The starting design is a 76-residue minibinder whose second helix lies against its target, a bacterial DUF5666 domain-containing protein.

Starting binder: QNFMSSSQQQMKQQMKQQMEQMLEQMIKQLHRELKEDEEELKHASKKGRKEIEERRKRRRQIIFMLYMLEDIVDEW

Target: MQRLTLFAAGLVLSTGALAHHGWSEYQSDKPLDLSGTIEQAGYEQPHGFVRLKTADNKTWLVVLAPPSRMESRGLAREMLKPGQRATVHGYPHRSKSDELRAENITIEGKKTELR

Modelled complex:
């Protein structure tokens, strides 16, 4: 257990220069839950997305996962459609106040792990 | 890129899938450890709580680094 943890940390540090985009743009220490209605969705490379309108009338761009991972985890394309309610758990962007990258998304009680 | 042979493309996809599975298992293990830490916090002394919280912070940092590796593998 400790060896796996230390090994993973060492590996990431060795390749730190390669992680210049994607998750590095999000705040790991500020997990956030959002609930709302999907206004728009994309099921596309490199990562799917939803635009999620929350109760305070703010629309969030929620970054999901590649289509292959979403499909293998049971999040089908037809589940991401306008008017659908969703809850997401993820991390906000460092500089964009309305962008979040999700660890999971729940639709109709079905939670899909995106990581 | 598109110039790879069919056999080379198949090997690349198999290696990508193996890496994805390894990262998934490592991430799942770390999340299990975070959940176990939550249970330990319920009974911790003041000093014990600080040690657990520092360990949790470190584990979350490692998880985020694994997410960064996932982004790299996703682009293969």

Binder F64 and Y67 both rest on target W23, with Y67 also hydrogen bonding to target E103. Binder R60 hydrogen bonds to target Y91, while binder D71 and D74 form salt bridges with target R101 and R69, respectively. All structures and outcomes here are computed rather than measured, so real binding may differ. Each trial makes one replacement in the parent sequence, the best binder so far.

## Trial 1: E75->R

The replacement E75->R leaves predicted binding about the same and is not kept. The glutamate has no stable partner, and although the pose shifts, arginine only grazes target L18, H20 and H47. Binder E70 gains a salt bridge to target R69, while binder F64 and M68 lose some packing, so the changes may cancel.

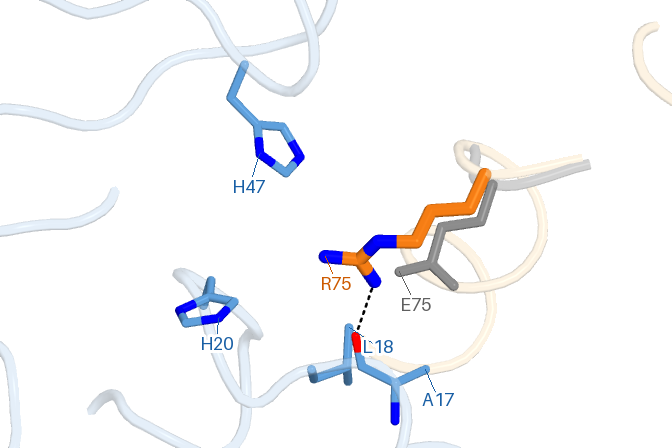
E75->R near target L18, H20 and H47 (blue), with the old side chain (gray) overlaid on the pose of the new one (orange). Throughout, dashed lines are the polar contacts of just the one model drawn; the discussion ignores those that don't recur across predictions.

## Trial 2: F64->L

With F64->L, the binder is predicted to bind more weakly. The phenylalanine sits among target W23, Y26, S28 and Y91, whereas the leucine variant cannot be placed reliably. A smaller, branched side chain probably fits these aromatic surroundings less well than a flat ring.

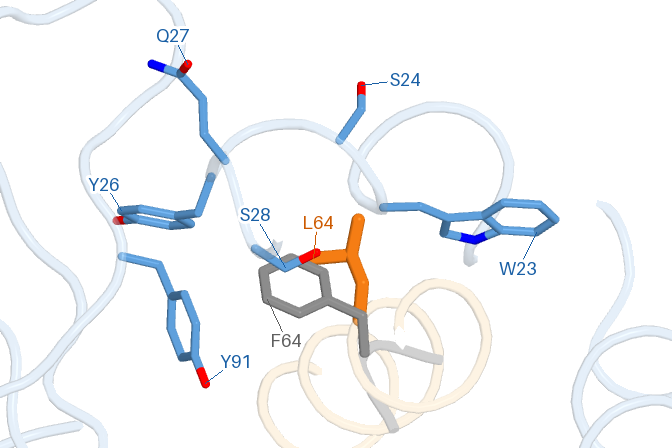
F64->L among target W23, Y26, S28 and Y91.

## Trial 3: D71->N

D71->N is predicted to make the design bind more weakly, and its pose becomes uncertain. Asparagine has roughly the shape of aspartate but no charge, which suggests that the salt bridge to target R101 matters.

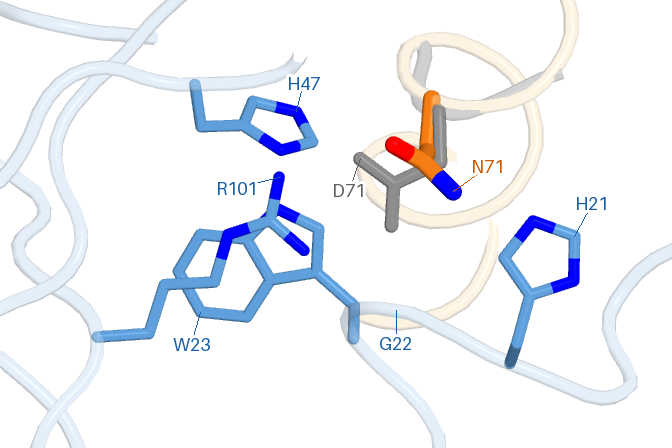
D71->N laid onto the earlier pose, near target W23, H47 and R101.

## Trial 4: M68->E

The M68->E variant is predicted to bind much more tightly and becomes the parent sequence. Methionine lies against target A19 and S24; glutamate hydrogen bonds to the backbone of target W23 and S24 and leans on W23. A carboxylate is a good acceptor for backbone NH groups, which may explain the gain. The pose also shifts, pairing binder D71 with target R69 and separating binder D74 from target P66.

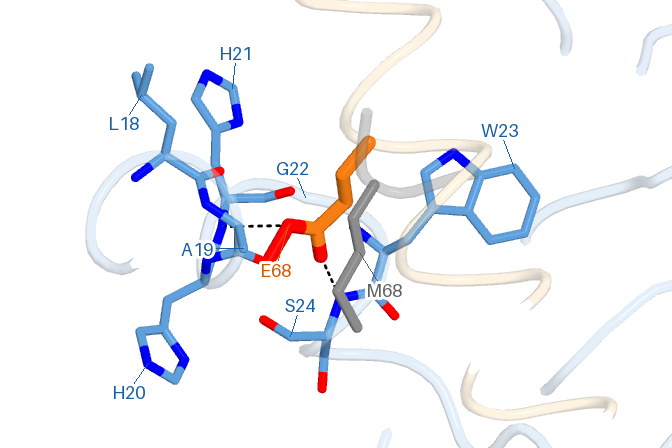
M68->E beside target A19, G22, W23 and S24.

## Trial 5: D71->T

After D71->T, the design is predicted to bind more weakly. In the parent, the aspartate forms salt bridges with target R69, R101 and R115, whereas threonine merely brushes target W23, R69 and R101. As with asparagine, the likely cost is losing a negative charge among arginines.

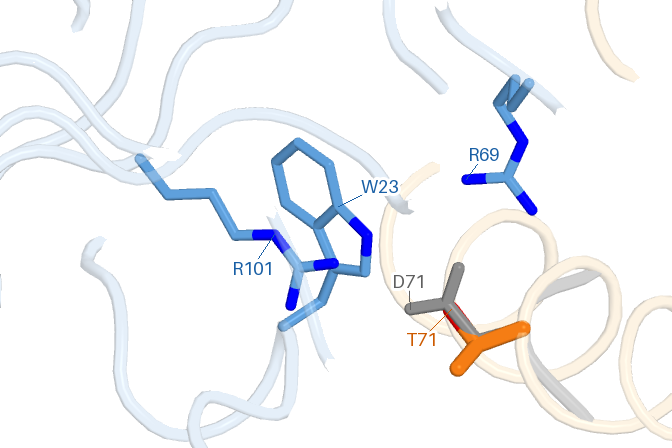
D71->T near target W23, R69 and R101, with the old binder laid onto the new pose.

## Trial 6: R60->K

R60->K gives a binder predicted to bind much more weakly. The arginine now rests on target S28, and the lysine variant has no dependable pose. Both residues are positive, so arginine's reach or flat guanidinium group may matter, though this contact hardly explains so large a loss.

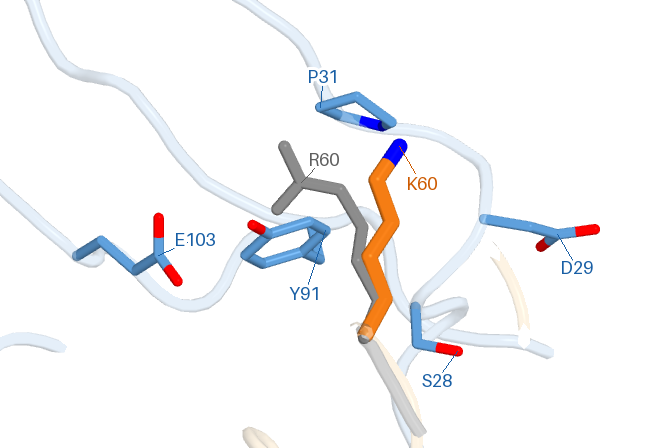
R60->K laid onto the earlier pose, near target S28, D29, P31 and Y91.

## Trial 7: E24->D

In the first helix, E24->D is predicted to make the design bind more tightly, and it joins the parent sequence. Glutamate has no lasting target contact, but aspartate forms a salt bridge with target R115. The shorter, less flexible side chain may hold the same charge in a better position.

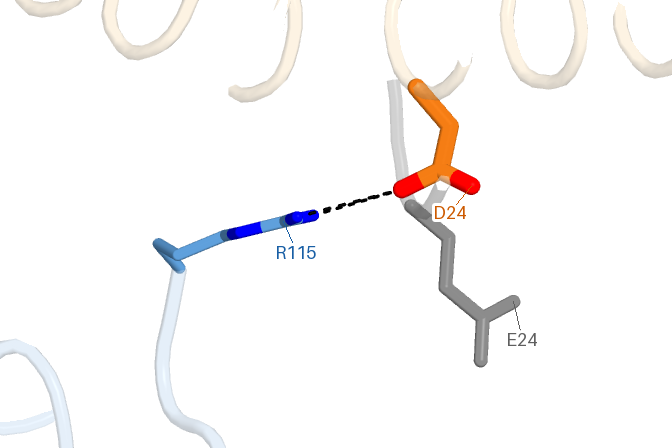
E24->D with target R115.

## Trial 8: L30->I

The L30->I variant is predicted to bind more weakly. A faint contact between this first-helix position and target T5 disappears, and binder R60 loses its packing against target D29. These small changes leave the cause unclear, though isoleucine branches near the backbone and generally suits helices less well than leucine.

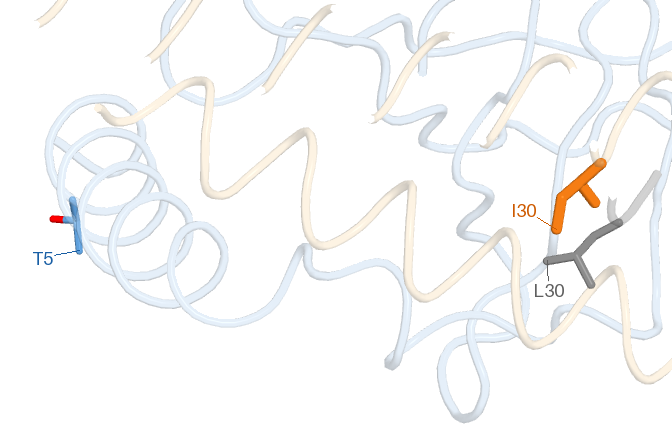
L30->I with target T5.

## Trial 9: M65->W

With M65->W, the design is predicted to bind about as tightly as before, so methionine stays. Tryptophan retains the contact with target V12 and also reaches target A9. Covering more of this nonpolar patch apparently brings no net benefit.

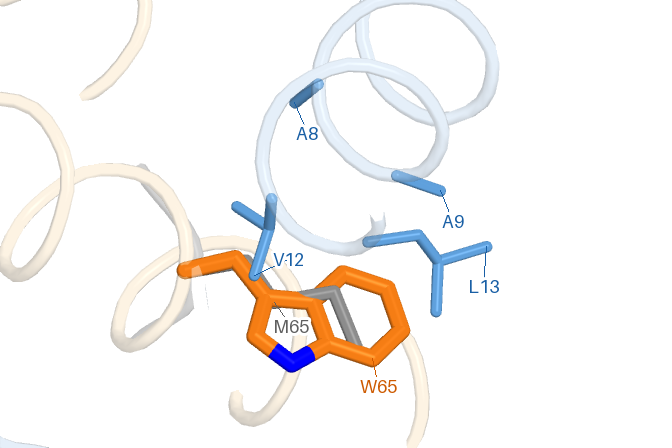
M65->W beside target A8, A9, V12 and L13.

## Trial 10: F64->N

F64->N is predicted to make the binder bind far more weakly, with no reliable placement on the target. The parent's ring nestles among target W23, Y26, Q27, S28 and Y91. Small, polar asparagine presumably gives up even more of that packing than leucine does.

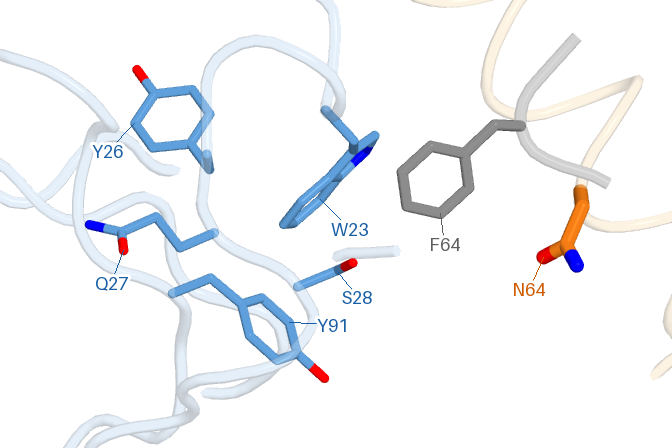
F64->N among target W23, Y26, Q27, S28 and Y91.

## Trial 11: E68->G

A binder carrying E68->G is predicted to bind more weakly. Glycine loses the hydrogen bond to the backbone of target W23 and only skims target H21 and W23. The pose moves, and binder F64 parts from target Q27. This supports an anchoring role for glutamate, although glycine may also loosen the helix.

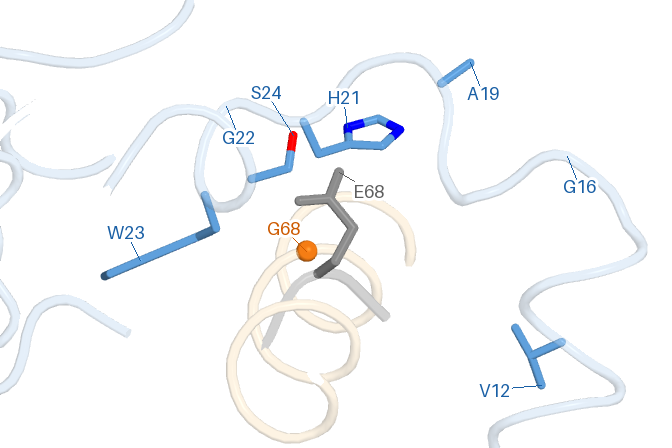
E68->G near target H21, G22, W23 and S24.

## Trial 12: Y67->K

The replacement Y67->K yields a design predicted to bind much more weakly. Lysine still touches target W23 and R115, and trades tyrosine's hydrogen bond with target E103 for a salt bridge. That pairing probably cannot repay the loss of nonpolar surface and the placement of a positive charge beside target R115.

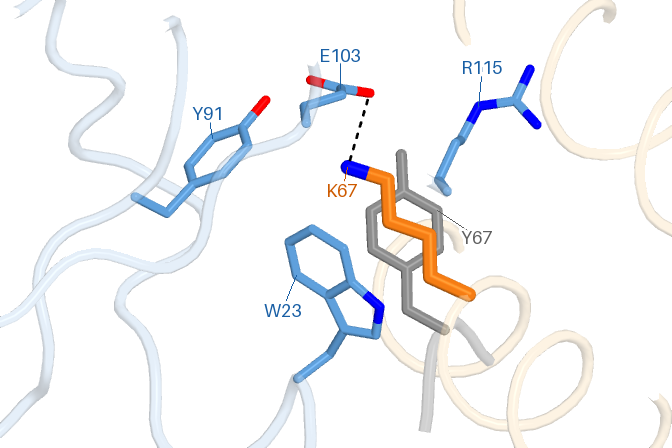
Y67->K among target W23, Y91, E103 and R115.

## Trial 13: E70->G

With E70->G, the binder is predicted to bind more weakly. Glutamate's salt bridge to target R115 is gone, leaving glycine with a glancing contact to target R69. Both the lost charge and a more flexible helix could contribute.

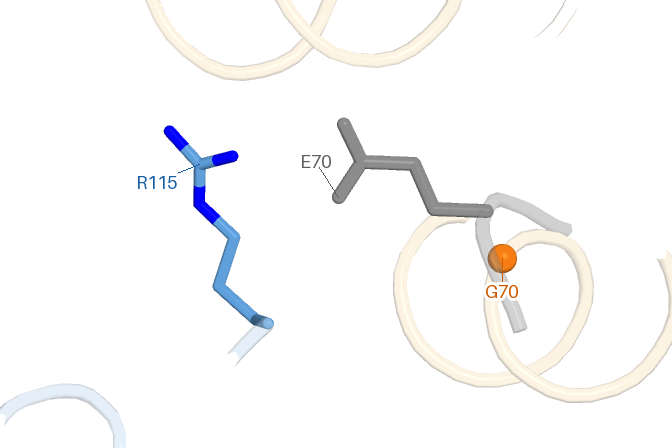
E70->G with target R115.

## Trial 14: Y67->L

Y67->L makes little difference to predicted binding and is not carried forward. Leucine loses the hydrogen bond to target E103 but still lies against target W23 and R115. Binder H31 takes up a hydrogen bond to target E103, and binder R60 and E70 gain packing on target P31 and R115, respectively. A nonpolar side chain seems adequate here, perhaps helped by these adjustments.

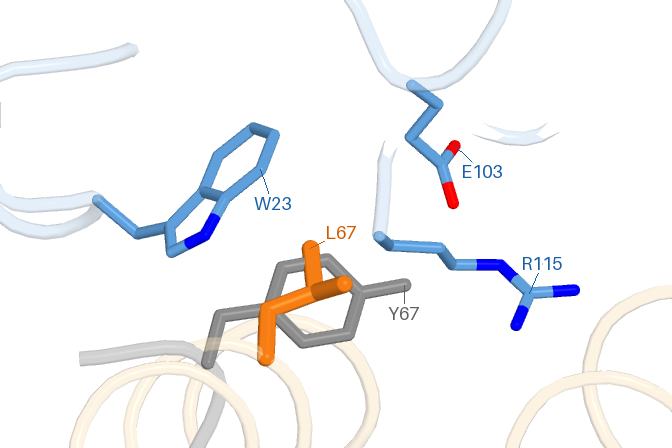
Y67->L beside target W23, E103 and R115.

## Trial 15: D74->M

Predicted binding is essentially unchanged by D74->M, and the parent keeps aspartate. Methionine lies along target R69 instead of forming a salt bridge with it. Either packing compensates, or this charge pair contributes little.

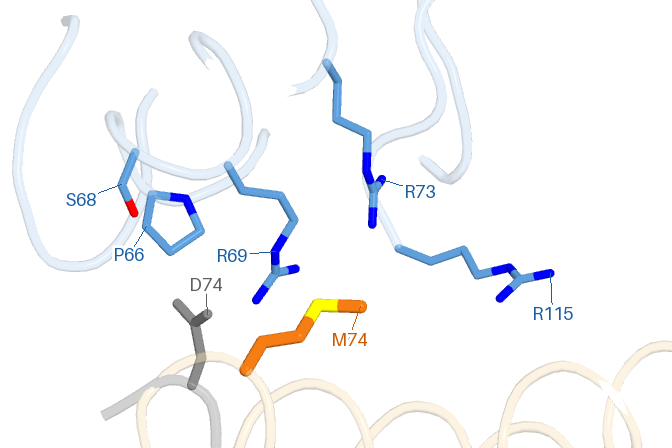
D74->M near target P66, S68, R69 and R73.

## Trial 16: Y67->F

The Y67->F variant is predicted to bind more tightly and becomes the parent sequence. Without its hydroxyl, the ring loses the hydrogen bond to target E103, but still packs against target W23, E103 and R115 and adds target Y91. In the shifted pose, binder H31 hydrogen bonds to target E103, binder R60 reaches target P31, and binder E68 leans on target W23. Phenylalanine may combine the rearrangement seen with leucine and the broader packing of a ring.

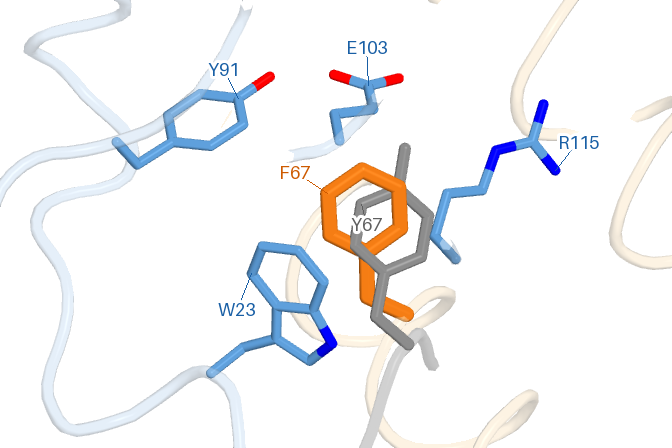
Y67->F among target W23, Y91, E103 and R115.

## Trial 17: F64->W

After F64->W, the design is predicted to bind far more weakly. Tryptophan keeps the ring's contacts except for target Q27. Binder R60 loses target P31, while binder E75 gains a hydrogen bond to target H20. The contacts do not account for so large a drop, but the bulkier ring may fit the site poorly.

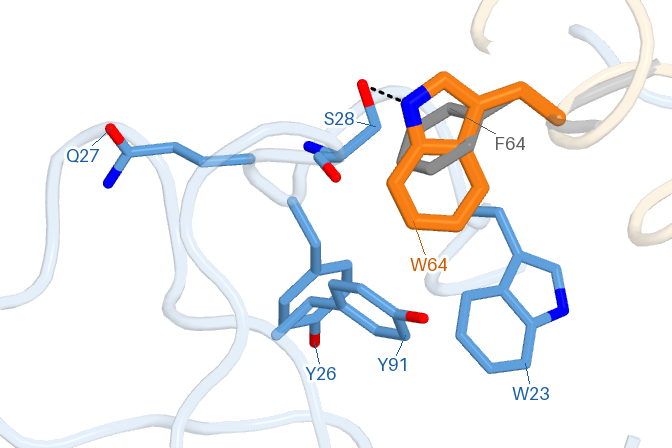
F64->W among target W23, Y26, Q27, S28 and Y91, with the old binder laid onto the new pose.

## Trial 18: Q18->M

Q18->M leaves predicted binding much as it was and is set aside. Neither side chain at this first-helix position makes a persistent contact with the target.

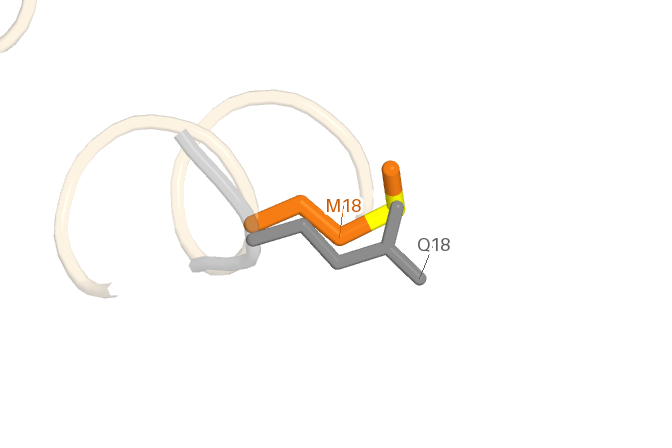
Q18->M, with no target residue close enough to draw.

## Trial 19: E33->Q

With E33->Q, the binder is predicted to bind about equally well, so the parent sequence stands. Neither residue steadily engages the target, which probably explains why removing this first-helix charge matters little.

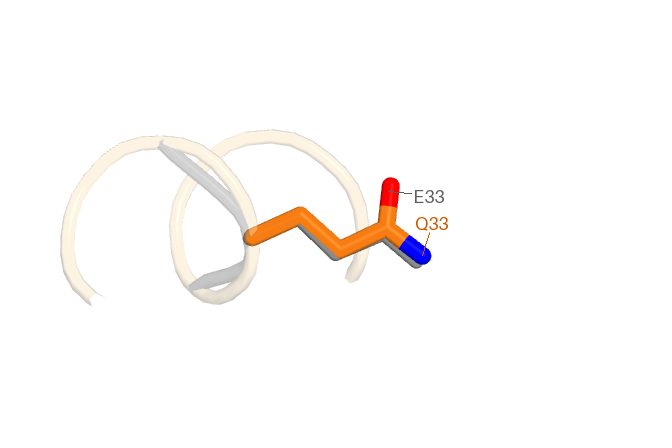
E33->Q, with the old binder laid onto the new pose and no target residue near enough to draw.

## What the predictions favor

The best design carries E24->D, Y67->F and M68->E. It has a confidently modelled interface and is predicted to bind much more tightly than the starting design.

Final binder: QNFMSSSQQQMKQQMKQQMEQMLDQMIKQLHRELKEDEEELKHASKKGRKEIEERRKRRRQIIFMLFELEDIVDEW

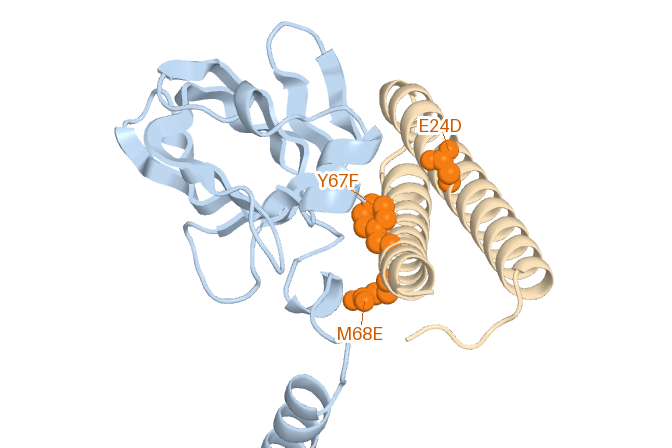
The final complex, with the target pale blue, the binder pale orange and the side chains that differ from the start as orange spheres.

The predictions favor a core of phenylalanines at binder positions 64 and 67, both against target W23 and Y91. Beside it, they favor glutamate at binder position 68 to engage the target backbone, and arginine at 60 along target S28, D29 and P31. Acidic binder residues meet the target's arginines: D24 and E70 pair with target R115, and D71 with target R69 and R101. Binder I27 rests on target R115 and binder H31 bonds to target E103, though neither is varied here.

Binder positions 18, 33, 65, 74 and 75 tolerate the replacement tried at each. The predictions argue against smaller or larger side chains at 64, lysine at 60 or 67, neutral residues at 71, glycine at 68 or 70, and isoleucine at 30.